# Reading the interface of a minibinder against a Staphylococcus reductase domain

The starting design was a 63-residue minibinder for the pyrroline-5-carboxylate reductase dimerization domain-containing protein of Staphylococcus pettenkoferi. All structures and changes in binding described here came from computation, not measurement.

Target sequence: MLIVPKEATKNIIKNVVQFINNDTTLVSIVPSLSIDELESDVLQDQHIVSLYPNTTVEIHKGIIGYVNNSHVDEELIYSLLRPLGKLFKINKNEAEIFSTVSGCGPAIVDLFIESLSDGAVLNGMNRALSYELMPEMIIGAAQLLKVSNQHPGIIKDKVCSPGGHTIKAIHTLEKHAFRYTLSDAINSVND

Starting design: SSSDFHMFILISNNRIVYMSLGDKVKTVPLKSEEEFYKAFELFVRYSNNGDEEALEELKKLLS

The binder's first strand lay alongside a target strand, with binder Met7, Ile9 and Ile11 making backbone hydrogen bonds to target Ile29, Val27 and Thr25, respectively. Binder Phe8 and Leu10 reached toward the target helix carrying Val16. The binder's own helix covered a neighbouring hydrophobic surface, with Phe36 against target Leu80 and Phe40 among target Ile29, Leu51, Pro53, Val57, Leu81 and Leu84.

Each mutant was built on the current lead, initially this design. Substitutions are always in the binder, and target residues are labelled as such.

## Mutant 1

With Ser2→Pro, Phe8→Arg and Glu41→Ile, the binder was predicted to bind about as strongly as the current lead, which stayed in place. Pro2 lost the contact with target Met1, while Ile41 kept the glutamate's neighbours. Arg8 left target Ile12, Ile13 and Val16 but retained target Leu26 and reached target Met1 and Leu2. Its long, flexible chain may have found compensating contacts.

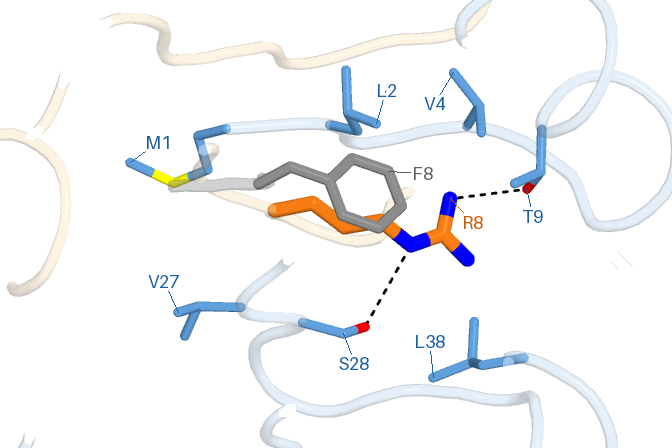
Phe8→Arg near target Met1, Leu2, Val27 and Ser28, with the old side chain gray, the new one orange and target residues blue. Only one of the repeated predictions is pictured each time, with dashes for its possible hydrogen bonds; only those that persist from model to model count as bonds in the text.

## Mutant 2

Met7→Asn, Leu10→Phe and Phe36→Glu appeared to leave predicted affinity lower, and were dropped. The original residues had touched target Ile29, the patch around target Val16, and target Leu80, respectively. The mutant could not be placed reliably, so its contacts were unknown. Polar groups facing greasy surfaces were a plausible cost.

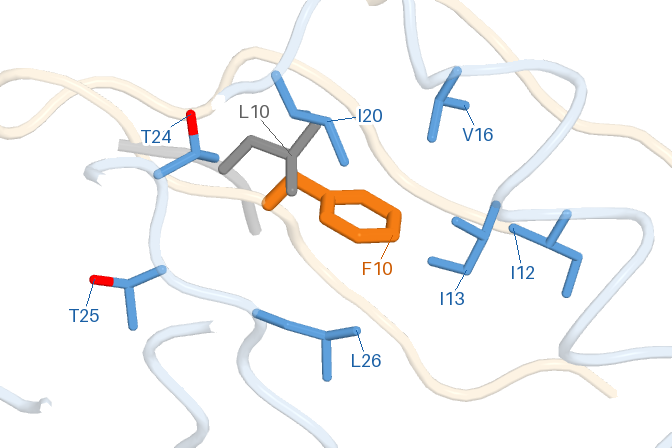
Leu10→Phe with target Val16, Ile20, Thr24 and Leu26.

## Mutant 3

For this binder, Phe8→Leu, Ile16→Thr and Phe40→Tyr hindered modelled binding and were not kept. Leu8 retained only target Ile12, and Thr16 lost target Leu80. Tyr40 no longer reached target Leu51, Pro53 or Leu81, perhaps because its hydroxyl was awkward to bury among nonpolar side chains. All three sites lost contact, so none could be singled out.

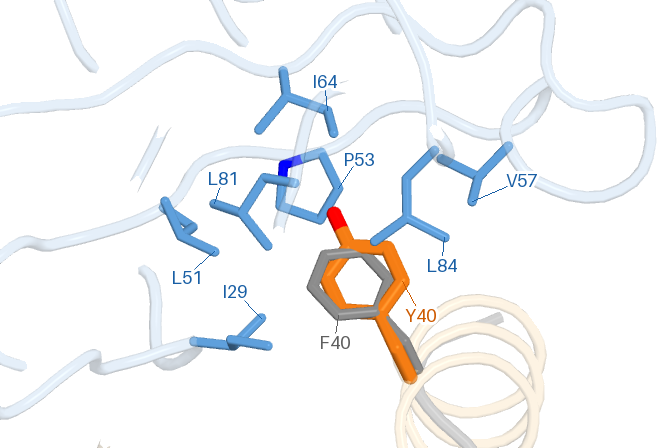
Phe40→Tyr among target Ile29, Leu51, Pro53, Leu81 and Leu84.

## Mutant 4

Ser12→Asp, Thr27→Ala and Glu41→Ile tightened the predicted hold, and this mutant became the current lead. Ala27 gained contact with target Phe19, while Asp12 only grazed the target. Ile41 met target Val57, Glu58 and Leu84 as before, but removed a negative charge beside an acidic residue, which may have helped. It had also appeared in the neutral first mutant, so its own contribution remained uncertain.

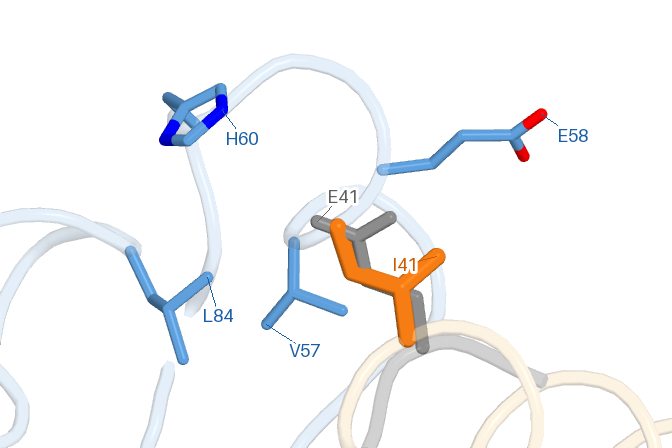
Glu41→Ile beside target Val57, Glu58 and Leu84.

## Mutant 5

The mutant carrying Asn13→Gly, Ser20→His, Lys24→Ser and Asn49→Leu was expected to bind more strongly and took over as the current lead. Positions 13, 20 and 24 had no lasting target contact before or after. Leu49 settled against target Thr55, which the asparagine had only brushed, plausibly covering the threonine's methyl group. Elsewhere, binder Arg45 gained a salt bridge to target Glu58, and binder Asp12 a hydrogen bond to target Thr24.

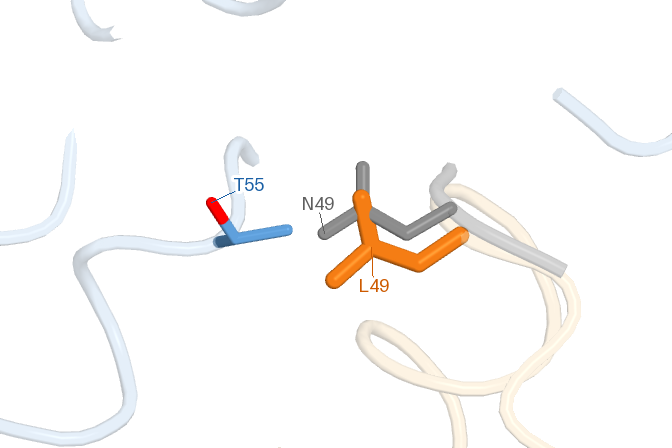
Asn49→Leu next to target Thr55.

## Mutant 6

Phe8→Val, Ile9→Val, Met19→Leu and Leu21→His left computed affinity lower and were discarded. Val8 kept only target Leu26 from the ring's broad patch. Val9 preserved the backbone hydrogen bond to target Val27 but lost the packing against it. Position 19 let go of target Val16 and Phe19, and position 21 of target Ile12. Strand pairing survived, suggesting that the cost lay in thinner side-chain packing.

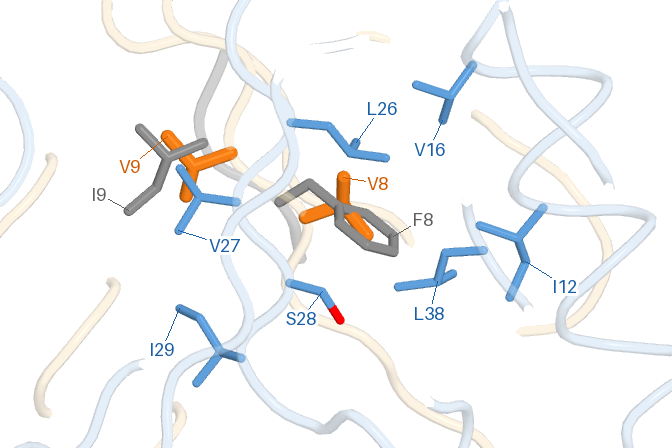
Phe8→Val and Ile9→Val with target Val16, Leu26, Val27 and Ile29.

## Mutant 7

Together, Phe5→Leu, Val25→Lys and Tyr37→Met helped predicted binding and were carried forward in a new lead. Met37 gave up the tyrosine's hydrogen bond to the backbone of target Leu80, kept target Pro83 and Leu84, and added target His60. A flexible nonpolar chain may have suited that surface. Leu5 and Lys25 made less contact than their predecessors, but binder Met7 regained its backbone bond to target Ile29, so the gain had several possible sources.

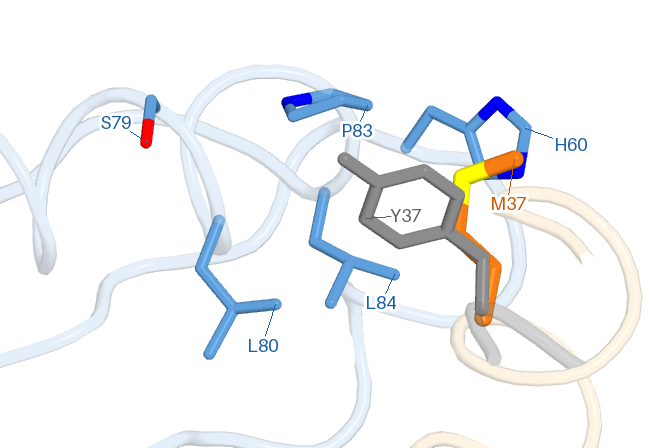
Tyr37→Met near target His60, Leu80, Pro83 and Leu84.

## Mutant 8

Ser24→Asn, Phe36→Arg and Leu49→Ala made the modelled hold much looser, and the current lead stood. Phe36 had rested on target Leu80 and Leu81, whereas Arg36 found no stable partner. Those leucines offered nothing to offset a charge. Ala49 scarcely reached target Thr55, and Asn24 lost a marginal contact with target Phe19.

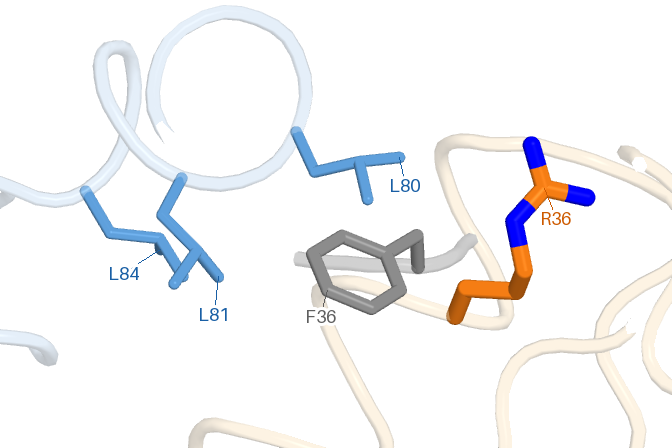
Phe36→Arg beside target Leu80, Leu81 and Leu84.

## Mutant 9

With Phe8→Asn, Leu10→Phe and His20→Ala, the binder was predicted to bind far more weakly and was set aside. The small, polar Asn8 lost target Val16 and Ser28. Phe10 exchanged target Ile20 for target Thr24 and Leu26. His20, which in the current lead now lay against target Asn15, Val16 and Phe19, gave way to an alanine that reached none of them. Uncovering this target helix probably contributed.

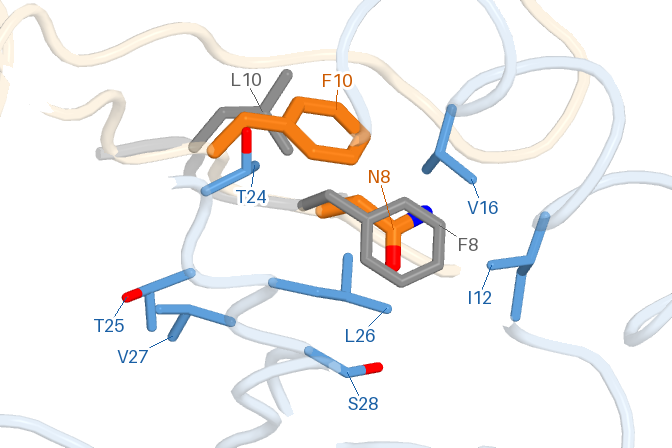
Phe8→Asn and Leu10→Phe with target Ile12, Val16, Thr24 and Leu26.

## Mutant 10

Asp4→Leu, Leu5→Met, Ile9→Leu and Phe36→Met seemed to leave computed affinity where it was, so the current lead remained. Leu9 reproduced the isoleucine's backbone bond and its contacts with target Val27 and Ile29. Met36 kept target Leu80 but lost target Leu81. Leu4 picked up target Leu2 and Val4, possibly offsetting that loss, while position 5 still had no regular partner.

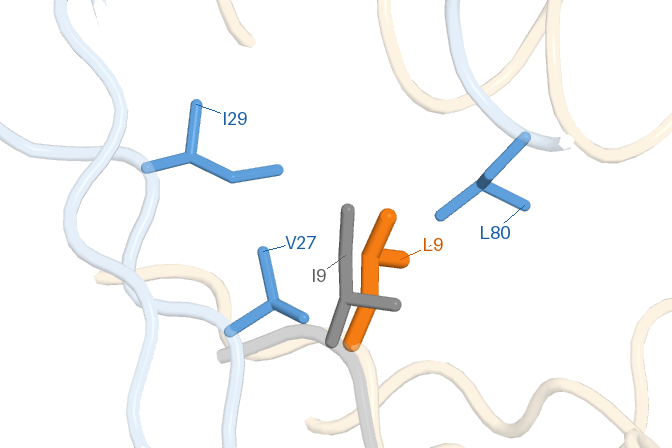
Ile9→Leu near target Val27, Ile29 and Leu80.

## Mutant 11

Phe8→Leu, Lys25→Arg and Lys26→Gln greatly hindered predicted binding and were not retained. Leu8 touched the same target residues as the phenylalanine (Ile12, Val16, Leu26 and Ser28), and both lysines had been peripheral. Binder Arg15 and Val17 lost target Leu76 and Leu80, respectively. Leucine may have filled the site less fully, but the contacts did not explain so large a drop.

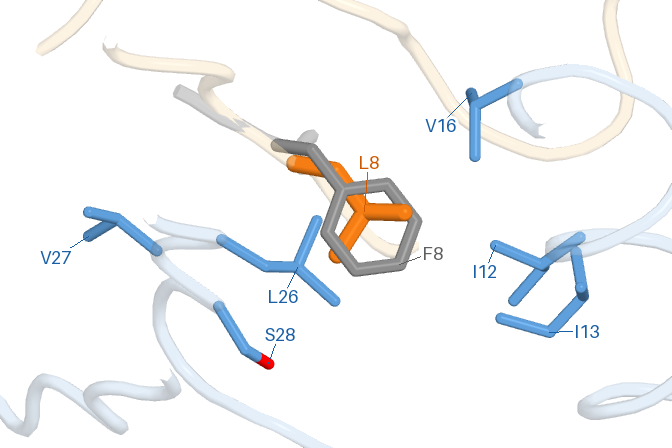
Phe8→Leu among target Ile12, Val16, Leu26 and Ser28.

## Mutant 12

Asp4→Gly, Lys25→Gln and Phe40→Leu loosened the expected hold considerably, leaving the current lead unchanged. Positions 4 and 25 only skimmed the target in either form. Leu40 kept target Ile29 and Leu84 but lost target Leu51, Pro53 and Leu81, just as tyrosine had. Leucine is hydrophobic too, so this pocket probably needed the ring's size and shape as well.

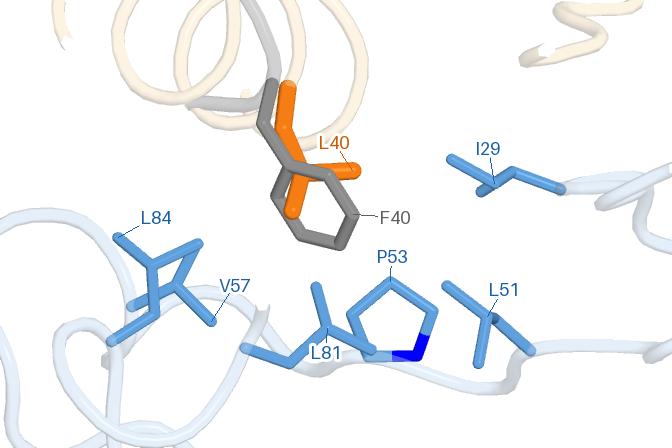
Phe40→Leu among target Ile29, Leu51, Pro53, Leu81 and Leu84.

## Mutant 13

The combination of Leu10→Glu, Ile11→Phe, His20→Arg and Phe36→Tyr was modelled as binding far more weakly and was dropped. Glu10 left the nonpolar target Val16 and Ile20, and Phe11 lost both target Leu76 and the backbone bond to target Thr25. Arg20 retained only target Phe19, while Tyr36 lost target Leu81 but hydrogen-bonded to the backbone of target Leu80. The binder shifted, with Leu5 replacing Met7 opposite target Ile29, suggesting disrupted strand pairing.

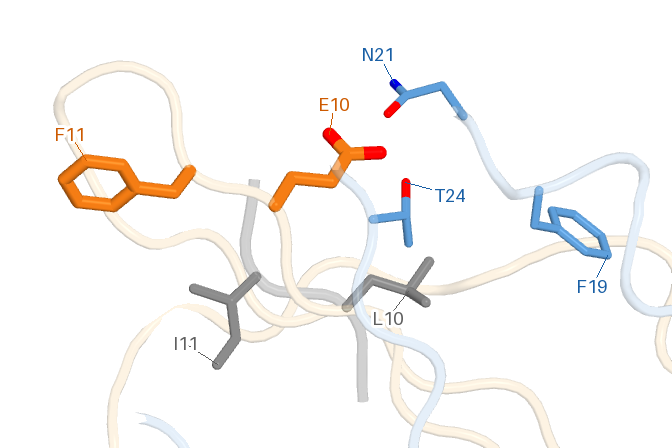
Leu10→Glu and Ile11→Phe near target Phe19, Asn21 and Thr24, with the old binder laid onto the new pose.

## Mutant 14

Met7→Gln, Ala27→Val, Phe36→Leu and Leu49→Ala left predicted affinity much lower and were not adopted. Gln7 kept the backbone bond to target Ile29, and Val27 still touched target Phe19. Leu36 lost target Leu81, and Ala49 again withdrew from target Thr55. Because Met36 had lost the same leucine in a neutral mutant, that loss alone seemed insufficient. Shortening position 49 was another suspect.

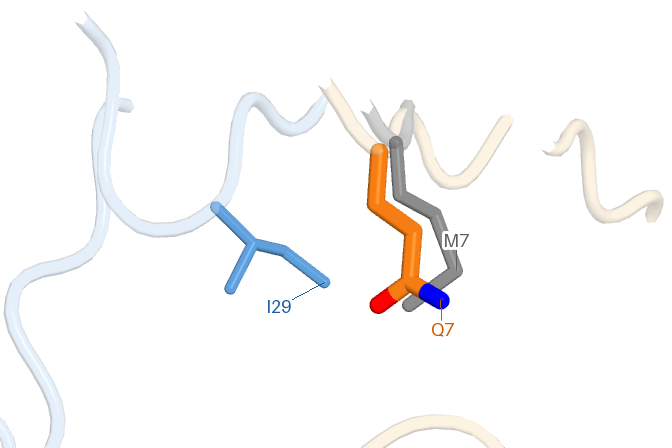
Met7→Gln beside target Ile29.

## Mutant 15

For this binder, Val17→Thr, Phe36→Leu, Met37→Arg and Ser47→Ala hindered computed binding, and the current lead stayed. Thr17 lost target Leu80, Leu36 again missed target Leu81, and Ala47 lost a faint contact with target Val30. Arg37 left target His60 but hydrogen-bonded to the backbone of target Ser79 and Leu80. Those bonds apparently did not repay the lost packing.

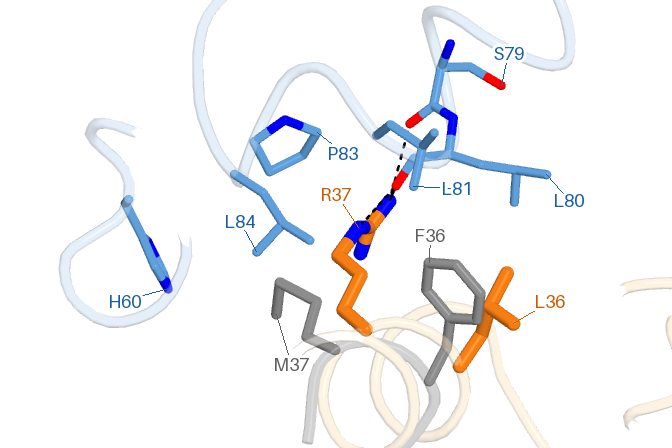
Met37→Arg and Phe36→Leu with target His60, Ser79, Leu80 and Leu81.

## Mutant 16

His6→Gly, Met7→Leu, Gly22→Ser and Asn48→Gln tightened the predicted hold and were all kept. Gly6 surrendered contact with target Ile12 and a hydrogen bond to target Ser28, but Ser22 now rested against that isoleucine. Leu7 added packing against target Ile29 to its backbone bond. The longer Gln48 kept the hydrogen bond to the backbone of target Pro53 and additionally reached target Asn54. These small gains may have added up.

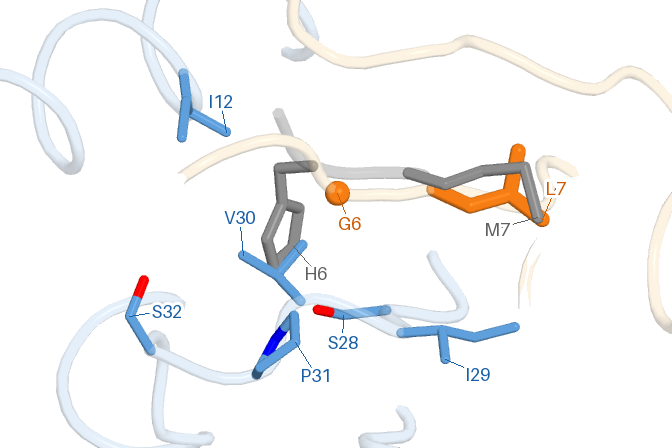
His6→Gly and Met7→Leu near target Ile12, Ser28, Ile29 and Val30.

## The final design and what this target wants

Mutant 16 was the best design overall, combining its own substitutions with those of mutants 4, 5 and 7. It was predicted to bind far better than the starting design, with a confidently modelled interface.

Final design: SSSDLGLFILIDGNRIVYMHLSDSKKAVPLKSEEEFMKAFILFVRYSQLGDEEALEELKKLLS

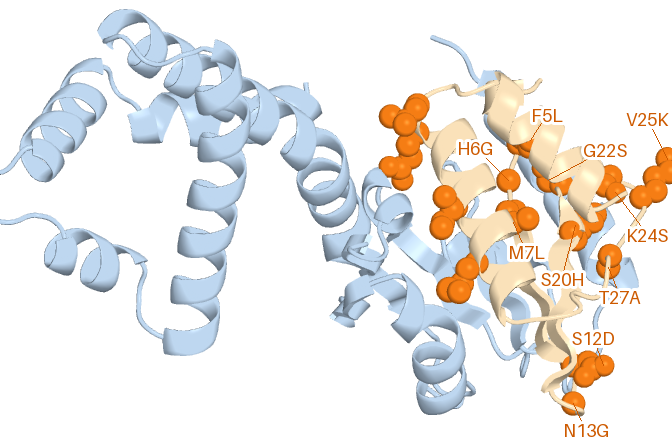
The whole final complex, with the target pale blue, the binder pale orange and side chains that differ from the start as orange spheres.

The predictions favored a binder strand paired through positions 7, 9 and 11 with target Ile29, Val27 and Thr25, carrying aliphatic side chains there and at position 10. Phenylalanine suited position 8, against target Ile12, Val16 and Leu26. Every mutant with a smaller residue there fared worse, although one with arginine broke even. Nearby, binder His20 and Ala27 covered target Phe19.

On the binder's helix, the predictions favored Phe40 in the pocket lined by target Leu51, Pro53 and Leu81, and Phe36 over target Leu80 and Leu81, where only methionine appeared in a replacement that held level. Around these sat nonpolar Met37, Ile41, Val44 and Leu49, with Arg45 pairing with target Glu58 and Gln48 bonding to the target backbone.

Since substitutions always came in groups, these preferences remain inferences. The predictions argued for avoiding charge at binder positions 10 and 36, extra bulk at 11, smaller side chains at 8 and 49, and either leucine or tyrosine in place of Phe40.